Side-chain swaps in a minibinder against a Terrimonas ferruginea thioredoxin family protein

The target was a thioredoxin family protein from Terrimonas ferruginea, or possibly one domain of it.

Target sequence: MRTIICACLLWALPAWSQSAAFSDIMNNALKENKPVVISFSGSDWCLPCMRMHKEIFDTDRFRQATAGYGFYNADFPRRKKNMPAEAVRAVNDSLAARFNPEGKFPFTVVISPAGKLIHSWEGFPDSGIESFYATLQTIRNDYGK

Starting binder sequence: DADRRFAKFLFKQKRELDKMVRKAKSPKARRRLAIIHFGTMYLVMTPREREIFNRYAKELLRDYFQ

Predicted complex (target, then binder):
């Protein structure tokens, strides 16, 4: 019985797993009074985005720091085999039009449950990784319980 | 003012939607793209921005619900 569960988990762990649907994330954020992180990335061409995922988004530290947040990764791949479904691409394009109109990658925003921009980071936070986490904590203290 | 700036943004987004729907093969596909595009934006609009959207909603959407 234990081996069946392990085999299923191994097959469900892609490196860049997609978030829940954006509408579900925002509906839950509104219900729970949570801020939401939106990551704008290029999973198959943007080397600093790959670093951002490896060193921040995919770490236990980030998961703990964002426990009171919604998280959505808006991915913009260039290879046909990596393209999300048309509906997901339309969502990601709409989010970029609103929050990343200059098309910067990596680009990270925090929005309120009502969709107000709270904070943004351009690029990898090289000079400010501790400041990045301190900002996430400060924002979280303004939301939820 | 911020209201006028947001209304201009909405009509810019209608033009972006027109580009997307140009390749859609059916009226149903055009309606679906319009719902997704403006529906996603609605989820991240403030209450004031939603009031402005609702004011222009017929003009923003009518071309896709023929």
């Amino acid at each position: 019985m234990r081996t069946i569960i392990c085999a299923c988990l191994l097959w469900a762990l892609p490196a860049w797993s997609q978030s829940a649907a954006f509408s579900d994330i925002m509906n839950n954020a509104l219900k729970e009074n949570k801020p939401v992180v939106i990551s704008f990335s290029g999973s198959d061409w943007c080397l600093p985005c790959m670093r951002m995922h490896k060193e921040i988004f995919d770490t236990d530290r980030f998961r703990q720091a964002t426990a009171g947040y919604g998280f959505y990764n808006a991915d913009f791949p260039r290879r046909k085999k990596n393209m999300p479904a048309e509906a997901v691409r339309a969502v990601n394009d709409s989010l970029a039009a609103r929050f990343n109109p200059e098309g910067k990658f990596p680009f990270t925003v925090v929005i309120s449950p009502a969709g107000k921009l709270i904070h943004s980071w351009e690029g990898f936070p090289d000079s400010g990784i501790e400041s990045f986490y301190a900002t996430l904590q400060t924002i979280r203290n303004d939301y939820g319980k | 003012d911020a209201d006028r700036r947001f209304a201009k943004f909405l009509f810019k987004q209608k033009r972006e939607l027109d580009k997307m729907v140009r390749k859609a093969k059916s009226p149903k596909a055009r309606r679906r793209l319009a719902i997704i595009h403006f529906g996603t934006m609605y989820l991240v609009m403030t209450p004031r921005e939603r009031e402005i959207f609702n004011r222009y909603a017929k003009e923003l959407l009518r071309d896709y619900f023929q």

All structures and binding effects described here were predicted by computation, and none was measured.

With F6Y, predicted binding weakened sharply against the starting design, which served as the template, the best design so far. In the binder's first helix, F6 had only grazed the target's R98, and the tyrosine mutant could not be placed reliably on the target. So slight a contact did not explain the cost of one added hydroxyl.

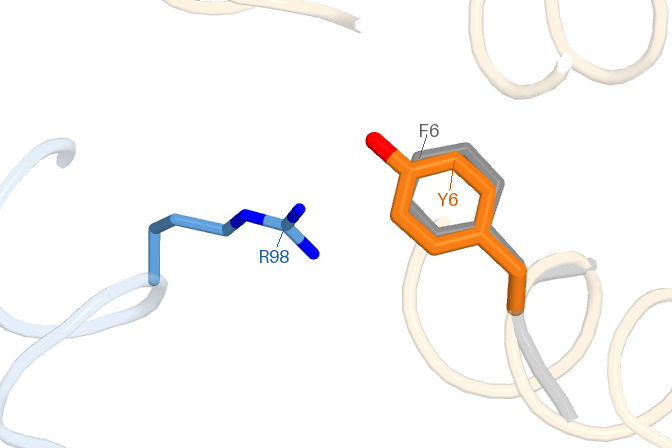
The F6Y swap near target R98, overlaid on the template's pose, with the old side chain gray, the new one orange and target residues blue. The close-ups each come from a single predicted structure, whose polar contacts are dashed; the discussion ignores those that don't recur across predictions.

When it came to F6L and R32Y, modelled binding got much worse. Leucine removed the ring beside the target's R98, while tyrosine removed a positive charge from the second helix, where R32 had no steady contact. No dependable pose emerged, and the two effects could not be separated.

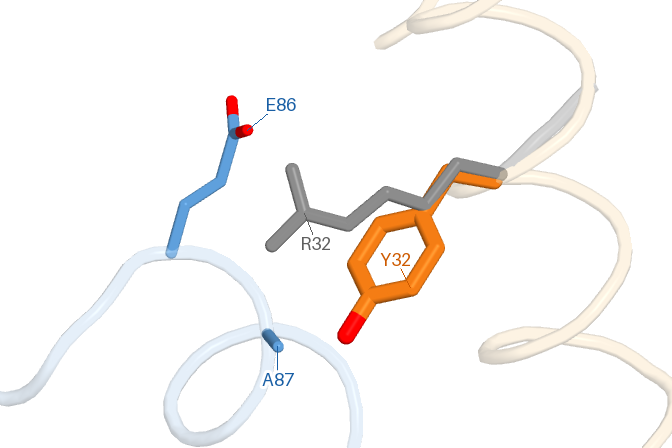
R32Y near target E86 and A87, overlaid on the template's pose.

Where I36E and L43E were made, predicted affinity fell steeply. Both lay in the second helix, I36 resting on the target's A87, A90 and V91, and L43 on its F22 and S23. The mutant's pose was uncertain, plausibly because charged carboxylates are costly to bury against such largely nonpolar surfaces.

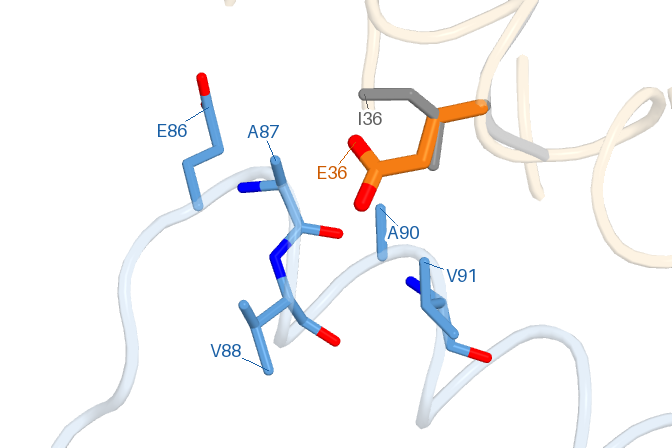
I36E beside target A87, A90 and V91, overlaid on the template's pose.

With T46M, computed binding weakened greatly. This binder loop residue had lightly touched the target's A114, and methionine left no trustworthy pose. A short polar side chain may have suited the turn better, though the contact itself offered little explanation.

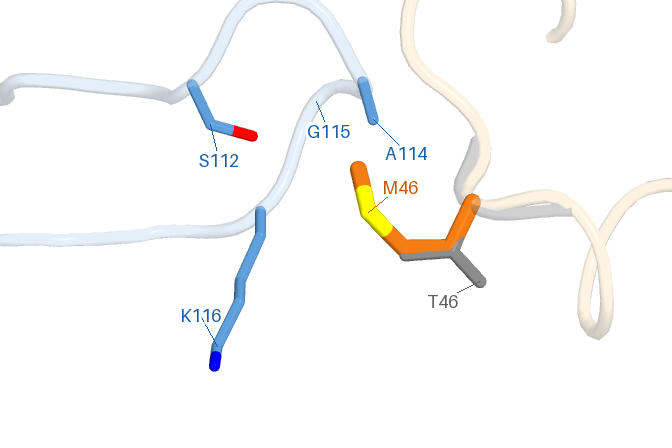
T46M near target A114 and G115, overlaid on the template's pose.

As for A29E, predicted binding got far worse. A29, in the second helix, had made no steady contact, and the mutant could not be positioned with confidence. Repulsion from the target's nearby E86 was one possible cause.

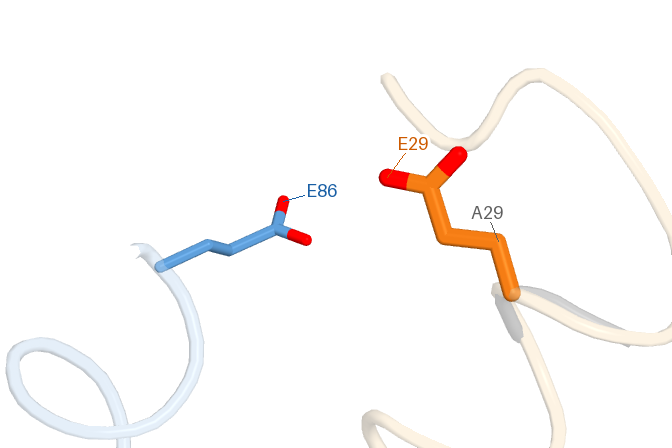
A29E near target E86, overlaid on the template's pose.

Where F6D was made, predicted affinity climbed, and this mutant became the template. Aspartate gave up the faint touch on the target's R98 and made no steady contact, so the benefit appeared indirect. Binder E16, M41 and L43 gained packing on the target's A97, R98 and M26, respectively. Meanwhile, binder F9 lost its packing on the target's A97 and R98, as did binder L33 on E86.

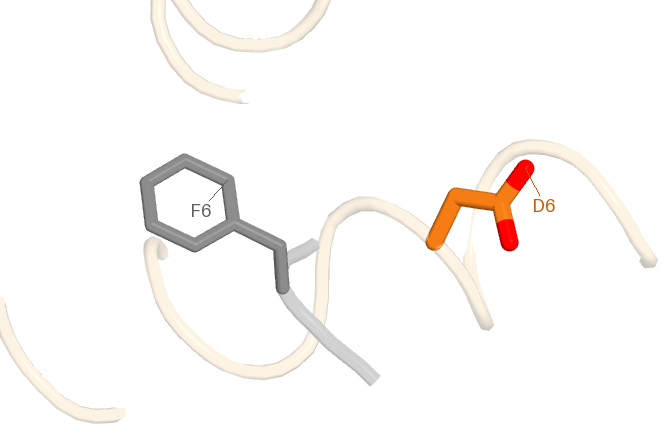
F6D with the two binders superimposed and no target residue close enough to draw.

With Y42W and K58I, modelled binding held steady, and neither swap was kept. In the second helix, Y42 had lain against the target's L10, whereas the larger tryptophan only brushed its A7. Position 58, in the third helix, had no steady contact as either residue.

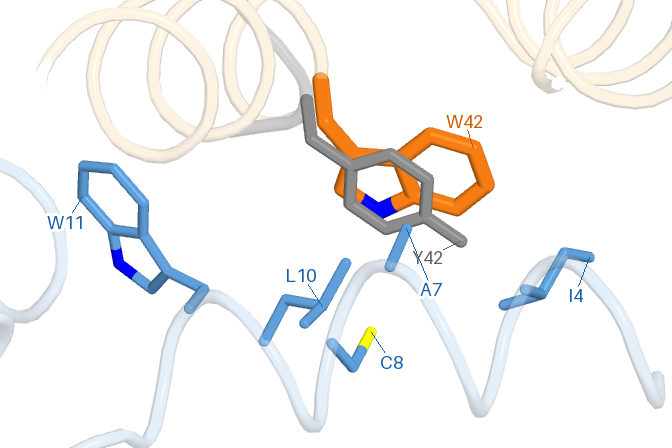
Y42W near target A7, L10 and W11.

When it came to I35V and L43K, predicted binding got much worse. Valine lost a slight second-helix contact with the target's L13. Lysine traded leucine's packing on the target's F22, S23 and M26 for a hydrogen bond to its N27. This was probably poor compensation for a hydrophobic contact, although I35V may have contributed.

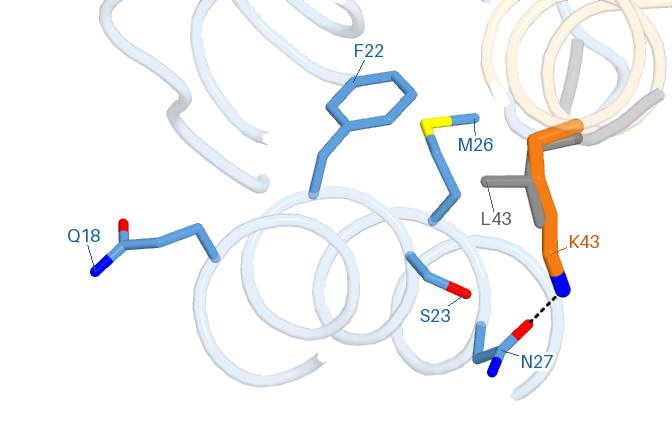
L43K beside target F22, S23, M26 and N27.

Where L33D and M45Q were made, computed affinity dropped heavily. L33, in the second helix, had grazed the target's A90, and M45, in the following loop, its A114. Both swaps made greasy side chains polar and no reliable pose remained, but neither could be singled out.

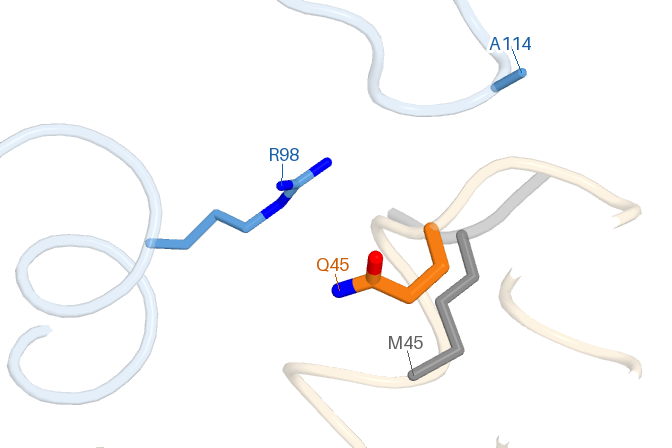
M45Q near target R98 and A114, overlaid on the template's pose.

With L43E and N54F, predicted binding weakened severely and the pose became uncertain. In the third helix, N54 had only skimmed the target's R2, T3 and C6, whereas L43 had covered its F22, S23 and M26. Charge at position 43 was again the likelier culprit, though it was never tested alone.

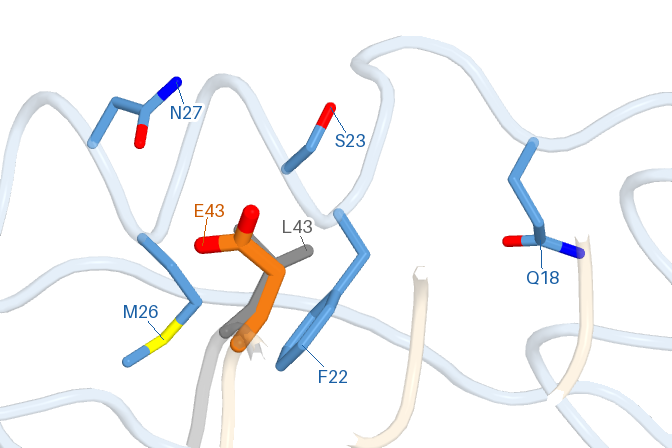
L43E beside target F22, S23 and M26.

For L33V and M45F, modelled binding got far worse. Valine grazed the target's E86 instead of A90, and phenylalanine, like methionine, just reached its A114. The binder shifted, bringing its M20 onto the target's A90 but breaking a backbone hydrogen bond between its T46 and the target's A114. Both replacements were hydrophobic, suggesting that shape also mattered at one or both sites.

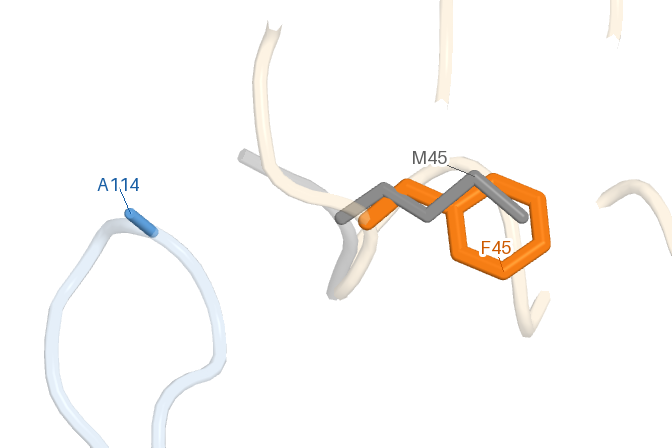
M45F beside target A114.

Where N54V was made, predicted affinity was preserved, and the template stood. The pose moved and the light contacts with the target's R2, T3 and C6 disappeared, so they had probably contributed little.

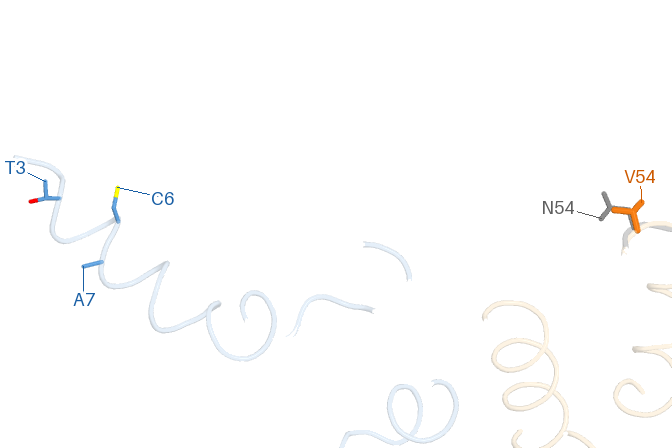
N54V near target T3, C6 and A7.

With L61M, computed binding held steady, and the swap was not retained. Methionine lost this third-helix position's marginal contact with the target's L9, apparently without cost.

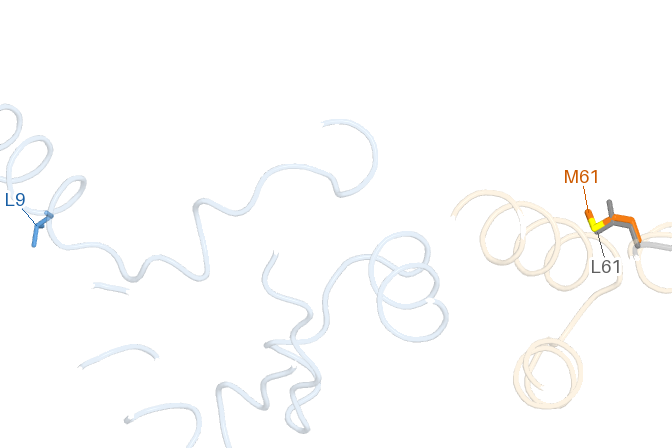
L61M near target L9.

When it came to R32K, predicted binding stayed about where it was, as did the template. Here R32 had formed a salt bridge with the target's E86, while lysine kept the charge but merely brushed A87. That particular bridge thus seemed dispensable.

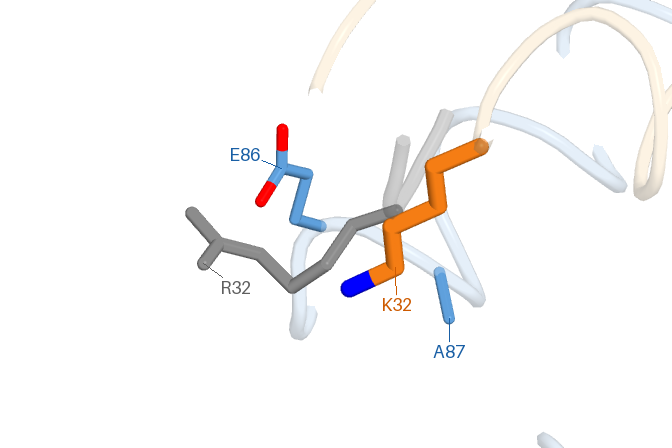
R32K near target E86 and A87.

Where Y42E was made, modelled affinity fell sharply. Tyrosine's packing on the target's L10 vanished, and glutamate found no steady partner. Since the tryptophan mutant had also lost that packing with little effect, the added charge or missing ring was a likelier cause than the contact alone.

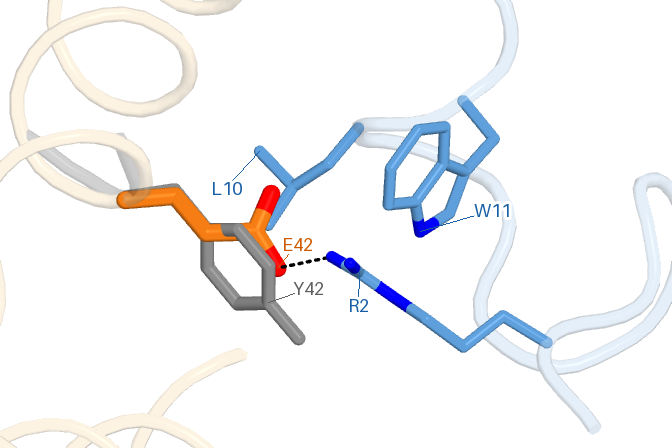
Y42E near target R2, L10 and W11.

With H37Y, predicted binding improved, and the mutant became the template. In the second helix, histidine had packed against the target's S94 and hydrogen-bonded to it. Tyrosine lay across both D93 and S94, with a backbone hydrogen bond to the latter, and its broader ring may have covered this target helix better. As the pose shifted, binder M20, L33 and T40 gained packing on the target's A90, E86 and V91, respectively, while the three contacts gained with F6D were lost.

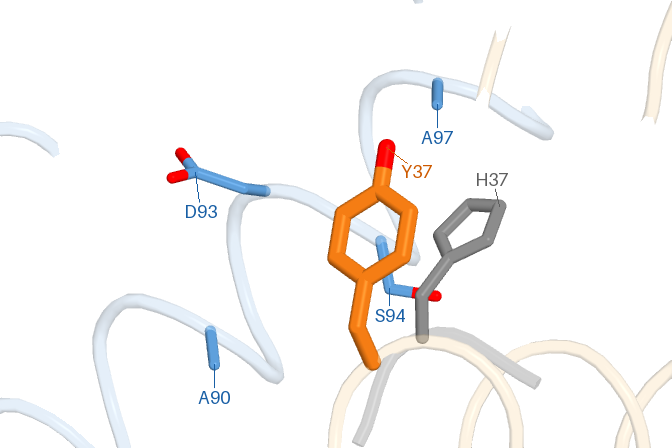
H37Y beside target D93 and S94.

As for D6F and M41L, computed binding got better, and both swaps were kept. The restored F6 had no steady contact, like the aspartate before it. In the second helix, L41 still packed on the target's S94 but lacked M41's backbone hydrogen bond to it. Binder F9 regained the target's R98, while I36 lost its packing on target V91 and Y37 its backbone bond to S94. These contacts did not clearly explain the gain, and neither swap could be credited alone.

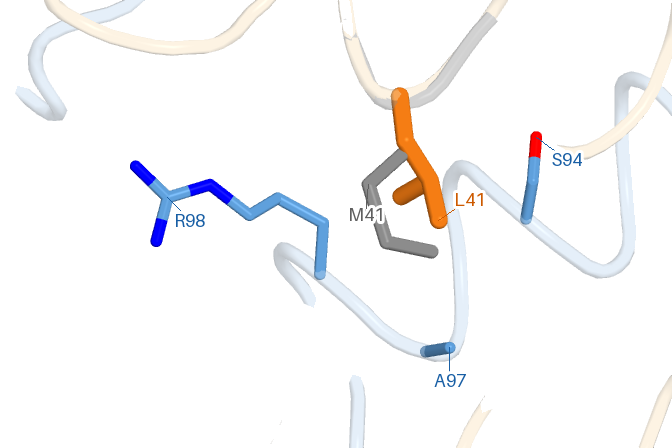
M41L beside target S94, A97 and R98.

This mutant was the best design overall. It differed from the start only by H37Y and M41L, yet was predicted to bind far better, with a confidently modelled interface.

Final binder sequence: DADRRFAKFLFKQKRELDKMVRKAKSPKARRRLAIIYFGTLYLVMTPREREIFNRYAKELLRDYFQ

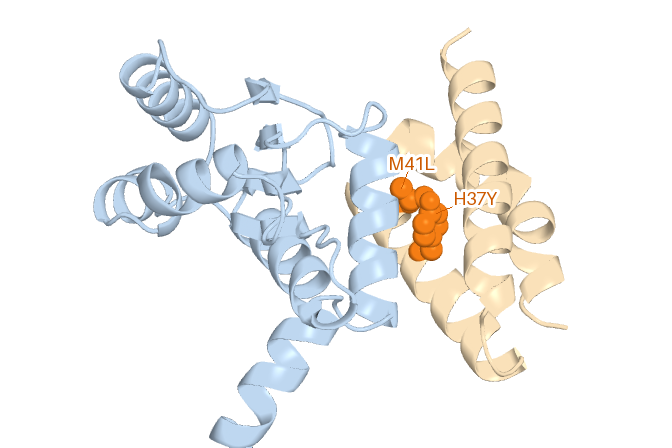
The final complex, with the target pale blue, the binder pale orange and side chains that differ from the start as orange spheres.

The predictions favored a largely nonpolar second helix laid against the target's helices. Binder I36 covered the target's A87 and A90, the small T40 fitted against F22, V91, S94 and L95, L43 met F22 and S23, and V44 met F22 and F99. Tyrosine at binder position 37, over the target's D93 and S94, was the best-supported lasting gain, accompanied by leucine at 41 on S94. Around this core, binder F9 lay on the target's A97 and R98, M20 on A90 and D93, and L33 on E86, while E49 formed a salt bridge with R98. Several of these residues were never varied, so their roles rested on the modelled contacts alone.

The predictions also favored an aromatic residue at binder position 42 and disfavored glutamate at 29 or 42, tyrosine at 6 and methionine at 46. Charge at 36 or 43 and changes at 33 and 45 fared badly too, though only in paired swaps. The conservative R32K and the peripheral N54V, K58I and L61M appeared tolerated but brought no predicted gain.